# Side-chain preferences at a minibinder interface with PatD

Target, the heterocyst frequency control protein PatD from Cyanophyceae: MTDANNDPTAVELLTQFVELLTGVQHCAQAAQVDGRSLQQQFLQAQQLYQTQLLPTLMATPSAERLLSYQTEINRALRLLGMDVAFLQSAKNSLTLQKRQAQMQKQLQTLLEFCQGLQVAMDE

Starting design, a 67-residue minibinder: SAEELIAEIKEVMKALPKKDREKVQIYINELEENVEEGHPPGYVEFASQYFLNIVKEMVRVFRAANN

A model of the two together, with the target as the first chain:
């Protein structure tokens, strides 16, 4: 039974963020990419990060120590936005495959920063 | 214009270390491909401006870390 704590912790928000990014990853790797679903999932991840996760991290006592992770995650997330746009605009299968590979690399980088942030928060 | 914004990205990226320049070049290639394929000019221009802002932030972070 969930207690009276209605506000999510930074750990809970990071877990949700990673789940949303994993959803973006699955959507982007589908044989037929659903551009609307891809865009919606990316926007959900971006909104969670900017409106909930980042403010929660900045309010913690360790905010200064975590700043480099927040900087890298923000940059990677903005680059992922470019990847989503390029994937949706691909007009042939070779371009699509190239852009899917680039997006996968960016997603892996972003998830690695999230893992680093999780470890740093436990310190 | 998209072309002018892309040219500015190429100028700004010169301040980045090689690894970051290689990453930026990937996105420049994609922007240029969209221009050549005749995508709506406003869309490519918006995407180019958005990316220029990202590259400028990358330069600011790099300079702060090395100064």
């Amino acid at each position: 039974m969930t207690d009276a704590n209605n506000d999510p912790t930074a750990v809970e928000l990071l877990t949700q963020f990673v789940e949303l990014l994993t959803g973006v990853q699955h959507c982007a790797q589908a044989a037929q990419v659903d551009g609307r679903s891809l865009q919606q999932q990316f926007l959900q991840a971006q909104q969670l990060y900017q409106t909930q996760l980042l403010p929660t991290l900045m309010a913690t006592p360790s905010a200064e120590r975590l700043l480099s992770y927040q900087t890298e995650i923000n940059r990677a997330l903005r680059l992922l936005g470019m990847d989503v746009a390029f994937l949706q605009s691909a007009k042939n299968s070779l371009t699509l495959q190239k852009r899917q590979a680039q997006m996968q690399k960016q997603l892996q980088t972003l998830l690695e920063f999230c893992q680093g942030l999780q470890v740093a928060m436990d310190e | 214009s998209a072309e002018e914004l892309i040219a500015e990205i190429k100028e700004v990226m010169k301040a980045l270390p090689k690894k970051d320049r290689e990453k930026v070049q990937i996105y420049i290639n994609e922007l240029e491909e969209n221009v050549e394929e005749g995508h709506p000019p406003g869309y490519v221009e918006f995407a180019s401006q958005y990316f220029l802002n990202i590259v400028k932030e990358m330069v600011r972070v790099f300079r702060a870390a090395n100064n």

The site on PatD was mostly helical. Target residues L79, M82, A85 and F86 formed a hydrophobic patch, bordered by the basic side chains of R75, R78, K98 and R99 and by K91 in a loop. The binder met this surface with helix 2, helix 3 and the loop between them.

All structures and binding effects described here were computed, and none was tested by experiment. Each mutant was made from, and compared with, the best design so far.

## The hydrophobic patch and its borders

F51->V, in helix 3, gave a poorer predicted binder. The phenylalanine had rested against target L79 and M82, and with valine the binder could not be placed reliably. A short, branched side chain probably could not reach the surface that the ring had covered.

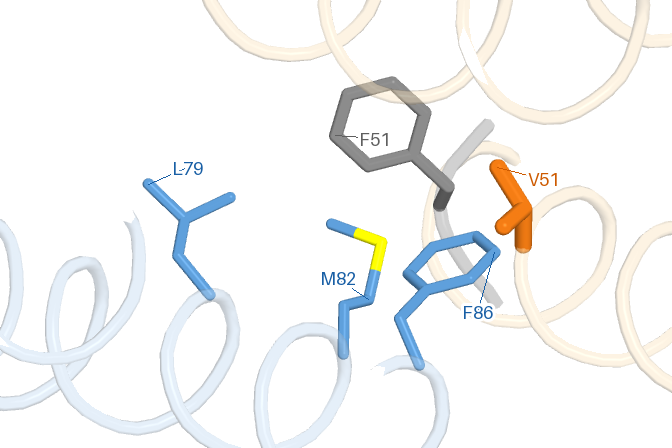
F51->V beside target L79, M82 and F86, with the old side chain in gray, the new one in orange and target residues in blue. Throughout, dashed lines are the polar contacts of just the one model drawn; the text goes by what most predictions agree on, which may be fewer bonds.

L31->Y, in helix 2, was predicted to be deleterious. Leucine had packed against target F86, whereas the tyrosine mutant had no dependable binding geometry. Its larger ring and polar hydroxyl may have been hard to accommodate at this nonpolar contact.

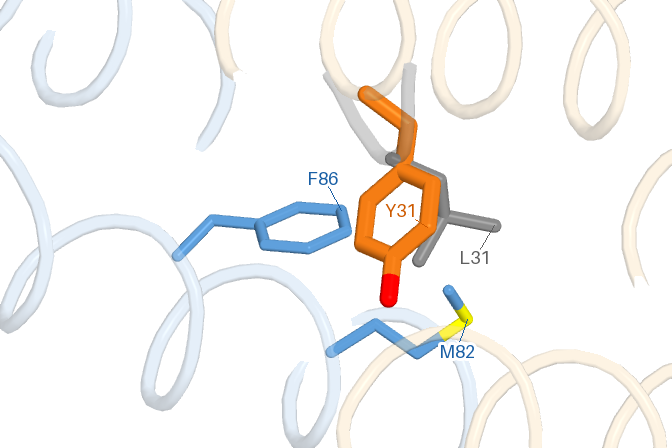
L31->Y with target M82 and F86.

The double mutant Y27->N + Y43->W was a poorer predicted binder. In helix 2, Y27 had touched target L79, M82, D83 and F86 and hydrogen-bonded to D83 and Q102. In helix 3, Y43 had hydrogen-bonded to the backbone of target A85. The new complex was too uncertain to interpret. Losing the broad footprint of Y27 was a plausible cause, but neither change was tested alone.

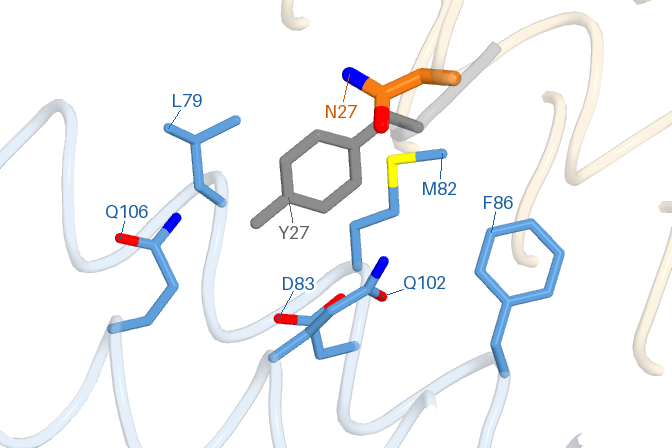
Y27->N among target L79, M82, D83, F86, Q102 and Q106.

For Y27->W + E30->K, the predicted effect was deleterious. Tryptophan kept an aromatic ring at position 27 but lacked the tyrosine hydroxyl. E30 had lain against target F86 and formed a salt bridge with target R99, which a lysine might repel. No trustworthy arrangement emerged, and either change could have been responsible.

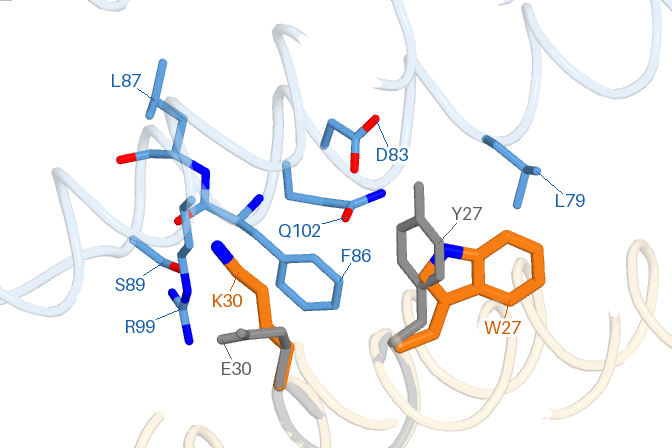
Y27->W + E30->K, overlaid on the earlier design's pose, near target L79, D83, F86, R99 and Q102.

Combining E33->Q + Y50->F made a poorer predicted binder. E33 in helix 2 had formed salt bridges with target K98 and R99, and Y50 in helix 3 had leaned on target M82. Both changes roughly preserved shape, yet the binder's placement became uncertain. The missing charge, the missing hydroxyl or both may have mattered.

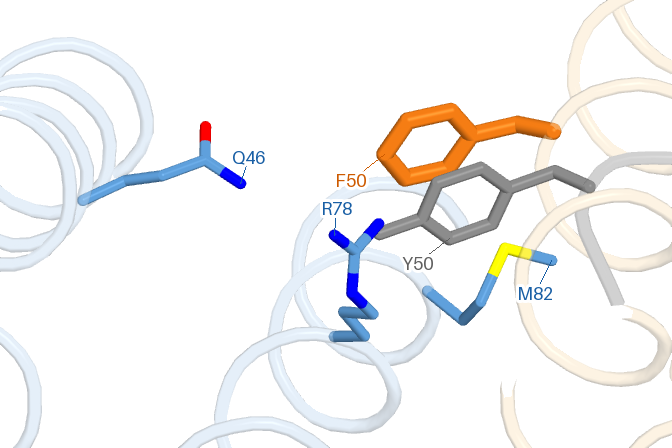
Y50->F near target Q46, R78 and M82.

## The far end of helix 3

V59->I was predicted to be neutral. Neither side chain made a lasting contact with PatD, which probably explained the tolerance. Nearby, binder V61 gained a contact with target T71 without evident benefit, and the starting sequence remained the best design so far.

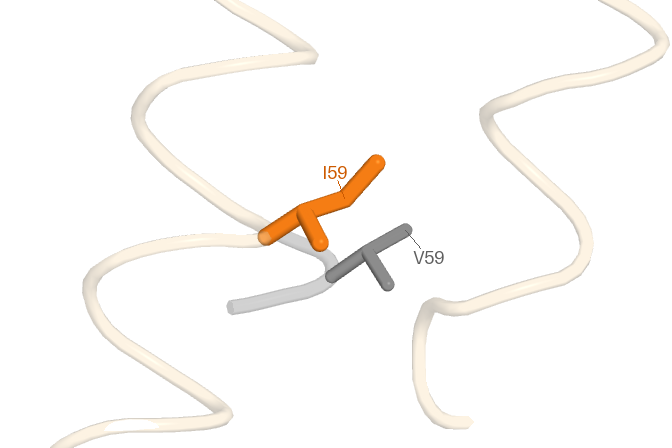
V59->I, with no target residue close enough to be drawn.

## Around target F86 and M82

N34->L, in helix 2, produced a better predicted binder and was carried forward. Asparagine had hydrogen-bonded to target R99, while leucine settled against target F86, alongside binder Y27, E30 and L31. A hydrogen bond at the edge of an interface competes with water, so covering more of the aromatic ring was plausibly worth the exchange.

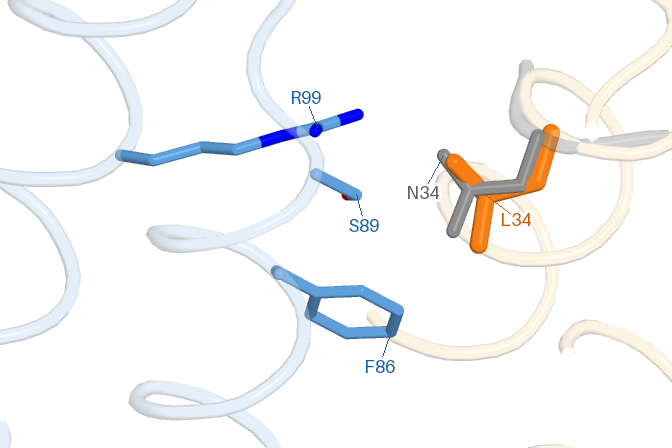
N34->L with target F86, S89 and R99.

E30->Q + Y50->R was predicted to be strongly beneficial, and both changes joined L34 in the best design so far. Glutamine kept the contact with target F86 but gave up the salt bridges that E30 had been making with target K98 and R99. Arginine preserved the contact of position 50 with target M82 and extended it to G81, while binder I54 also reached M82.

The long arginine side chain may have fitted well over the flat surface that a glycine leaves on a helix. Because the changes came together, neither could be credited alone, although the salt bridges at position 30 were evidently dispensable in this combination.

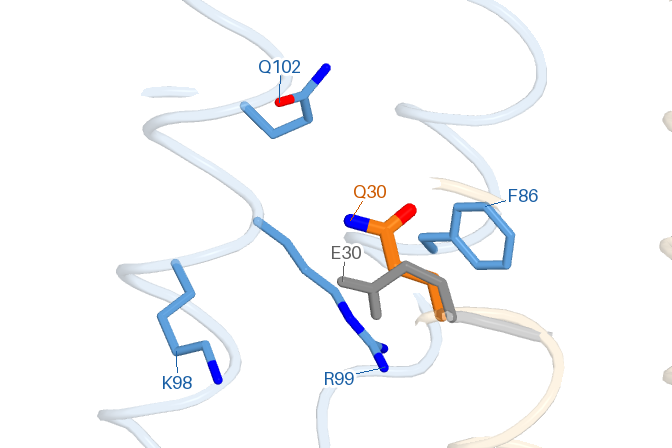
E30->Q beside target F86, K98, R99 and Q102.

With E37->L + R50->K, the design became a far poorer predicted binder. E37, in the binder's loop, had made a backbone hydrogen bond to target K91, which leucine only grazed. Lysine kept the charge at position 50 but lost the packing on target G81 and M82, suggesting that charge alone did not secure that contact. Binder H39 also lost contact with target S89, and a new hydrogen bond from binder Q30 to target Q102 did not compensate.

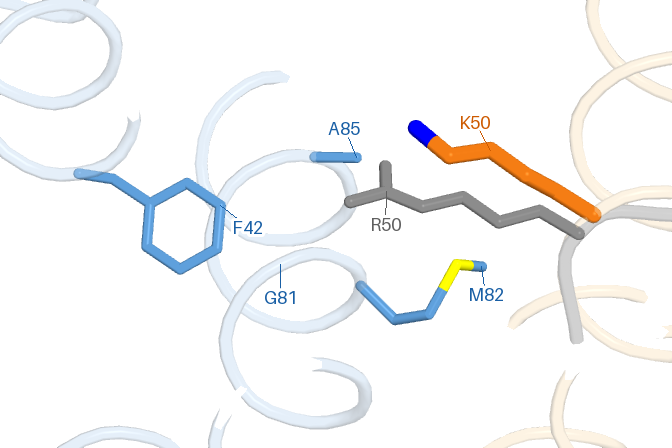
R50->K near target F42, G81, M82 and A85.

Q30->Y left predicted binding essentially unchanged, so glutamine stayed. The tyrosine retained the contact with target F86 and spread onto R99 and Q102. The wider footprint brought no clear advantage, and the contacts did not reveal why.

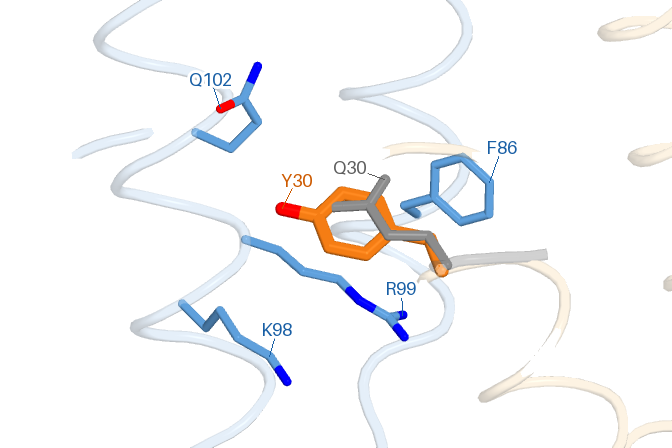
Q30->Y with target F86, K98, R99 and Q102.

The prediction for L31->S was strongly deleterious. Leucine had sat against target F86, and the small, polar serine left no credible model of the complex. Taken with the tyrosine result, this suggested that position 31 needed a nonpolar side chain of about leucine's size.

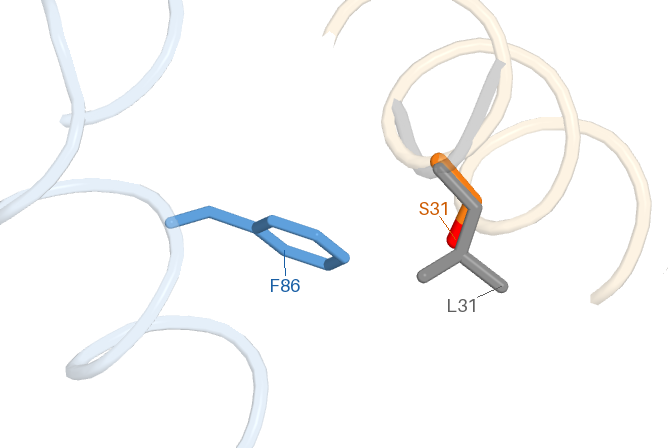
L31->S, overlaid on the earlier design's pose, beside target F86.

## The flanks near target R78 and K91

I54->M, in helix 3, yielded a much poorer predicted binder. Isoleucine had packed against target R78, L79 and M82, but the methionine mutant could not be positioned with confidence. Hydrophobicity alone was apparently insufficient, and a flexible, unbranched chain may have filled this space less well.

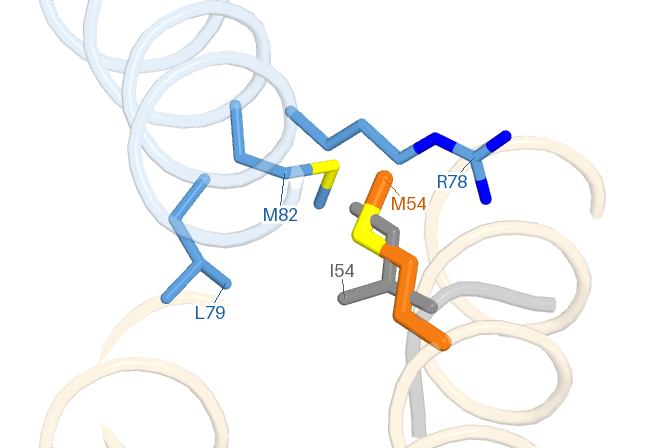
I54->M among target R78, L79 and M82.

E37->I was predicted to be highly deleterious. Glutamate had supported the backbone hydrogen bond to target K91, and with isoleucine the binding mode was unresolved. Both mutants with a hydrophobic residue here had therefore fared badly, perhaps because an acidic side chain suited the nearby lysine or the shape of the loop. The result also meant that the earlier loss could not simply be assigned to R50->K.

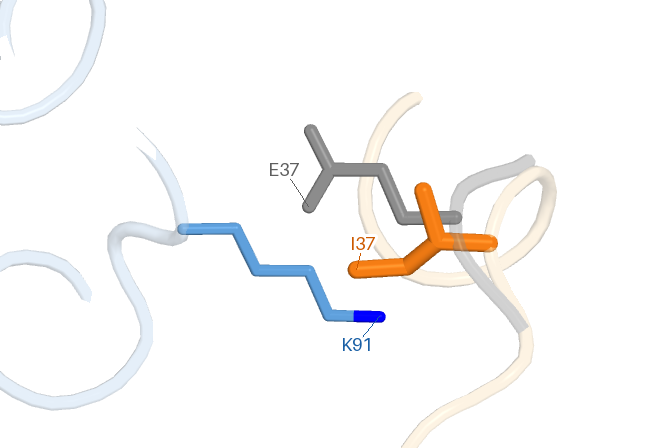
E37->I, overlaid on the earlier design's pose, near target K91.

The pair H39->D + E57->D gave a poorer predicted binder. In the loop, H39 had rested on target S89 and K91, and aspartate replaced that packing with a salt bridge to K91. In helix 3, D57 formed a salt bridge with target R78, which E57 had only brushed. Exposed charge pairs often contribute little in water, and these may not have repaid the loss of the histidine's packing.

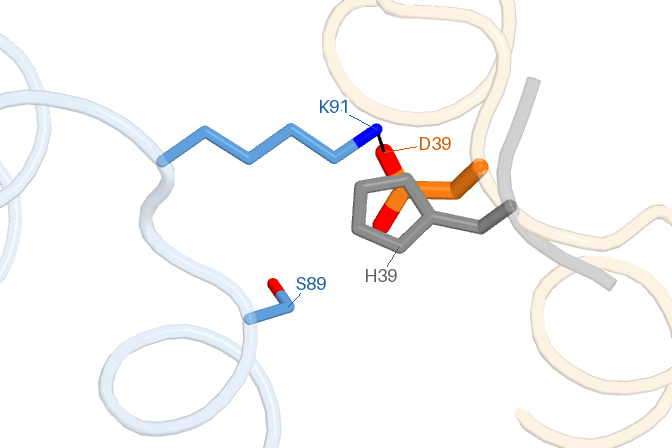
H39->D beside target S89 and K91.

E33->H + Y43->H was predicted to be deleterious. The salt bridge from E33 to target R99 gave way to glancing contacts with target T95 and R99. H43 lost the tyrosine's hydrogen bond to the backbone of target A85 and found no stable replacement. Either loss could have explained the result, and as before, neither position was changed in isolation.

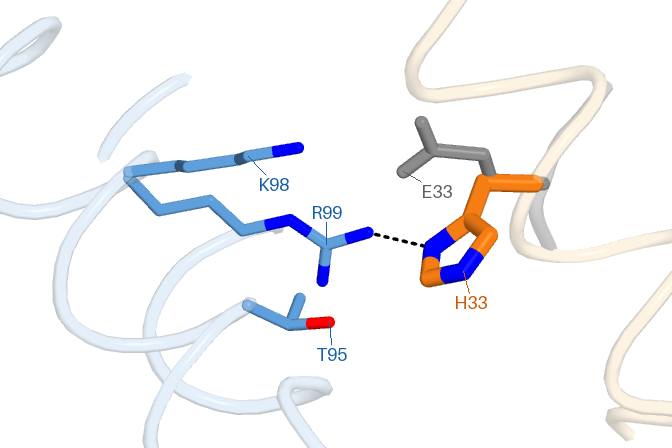
E33->H with target T95, K98 and R99.

## The contact face of helix 3

Shortening a side chain with I54->V resulted in a poorer predicted binder. Valine still touched target R78 but no longer reached L79 or M82. The penalty was smaller than with methionine, consistent with a position that favored both the branching and the length of isoleucine.

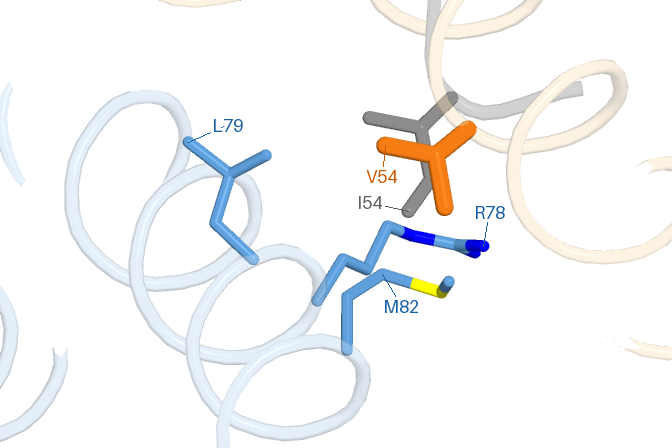
I54->V near target R78, L79 and M82.

A47->L was predicted to be beneficial and became part of the best design so far. Alanine had scarcely reached target M82, whereas leucine packed against target A85. The larger side chain probably covered an underused edge of the hydrophobic patch. The gain came even though binder K23 lost its contact with target L79 and binder R50 lost its contact with target G81, so neither contact appeared essential.

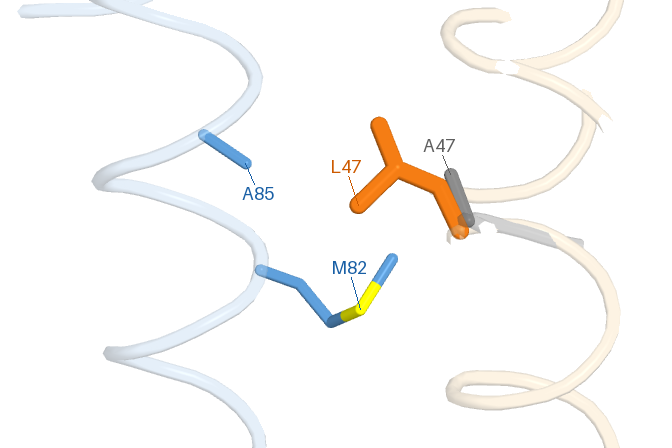
A47->L with target M82 and A85.

N53->M came out neutral in the prediction and was not kept. Asparagine and methionine each made only marginal contact with target R78, so the added hydrophobic surface seemed to have little to pack against.

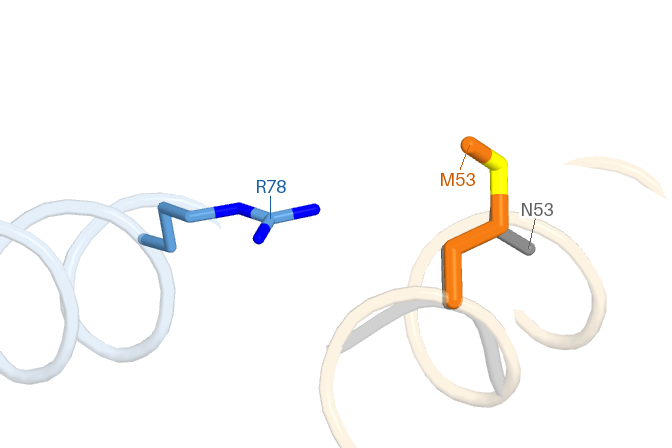
N53->M beside target R78.

The mutant I54->L + M58->V was a far poorer predicted binder. Leucine held on to target R78 and L79 but lost M82, and valine failed to maintain the methionine's contact with target R75. Binder R50 also came away from target M82, as did binder V61 from target T71. Losses spread along helix 3 suggested that it sat less snugly, though the share of each change was unknown.

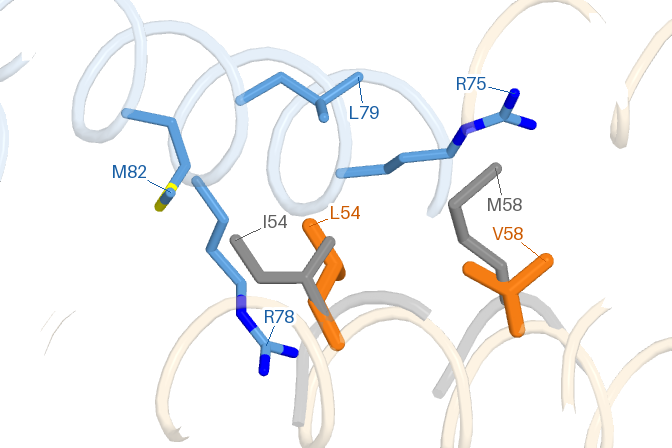
I54->L + M58->V with target R75, R78, L79 and M82.

## The interface as a whole

The best design overall carried E30->Q + N34->L + A47->L + Y50->R. It was a far better predicted binder than the starting design, and its interface was modeled with confidence.

Final sequence: SAEELIAEIKEVMKALPKKDREKVQIYINQLEELVEEGHPPGYVEFLSQRFLNIVKEMVRVFRAANN

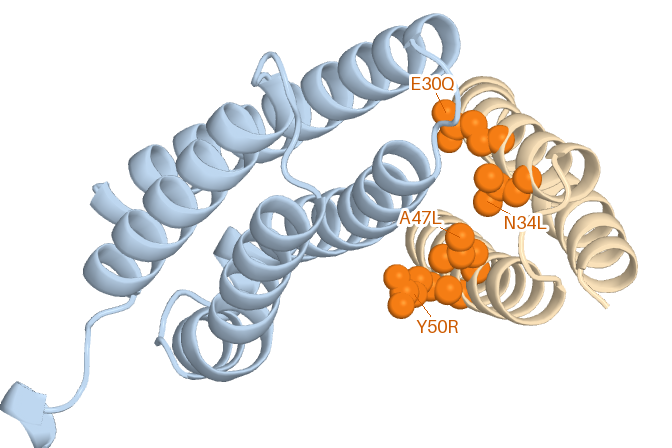
The whole final complex, with the target in pale blue, the binder in pale orange and the side chains that differ from the start as orange spheres.

The predictions favored close, largely nonpolar coverage of target L79, M82, A85 and F86. On binder helix 2, this meant tyrosine at 27, spanning the patch and hydrogen-bonding to target D83, and leucines at 31 and 34 against target F86. Position 30 accepted glutamine or tyrosine. On helix 3, the preferred set was leucine at 47 on target A85, phenylalanine at 51 on target M82, and isoleucine at 54 across target R78, L79 and M82. Arginine at 50, favored together with Q30, and methionine at 58 completed that face, although neither was tested alone.

At the rim, the predictions favored keeping binder E37 near target K91. Less direct evidence, from paired changes, supported binder H39 against the same lysine and binder E33 opposite target K98 and R99.

They disfavored shrinking binder F51, replacing L31 with a small polar or bulky aromatic residue, substituting even similar hydrophobic residues for I54, and making position 37 hydrophobic. Both double mutants that replaced Y27 were also poorer predicted binders. Changes at 53 and 59 made little difference, and new salt bridges at the rim did not ensure a gain. The single changes that improved predicted binding both placed a leucine against the edge of the target's hydrophobic patch.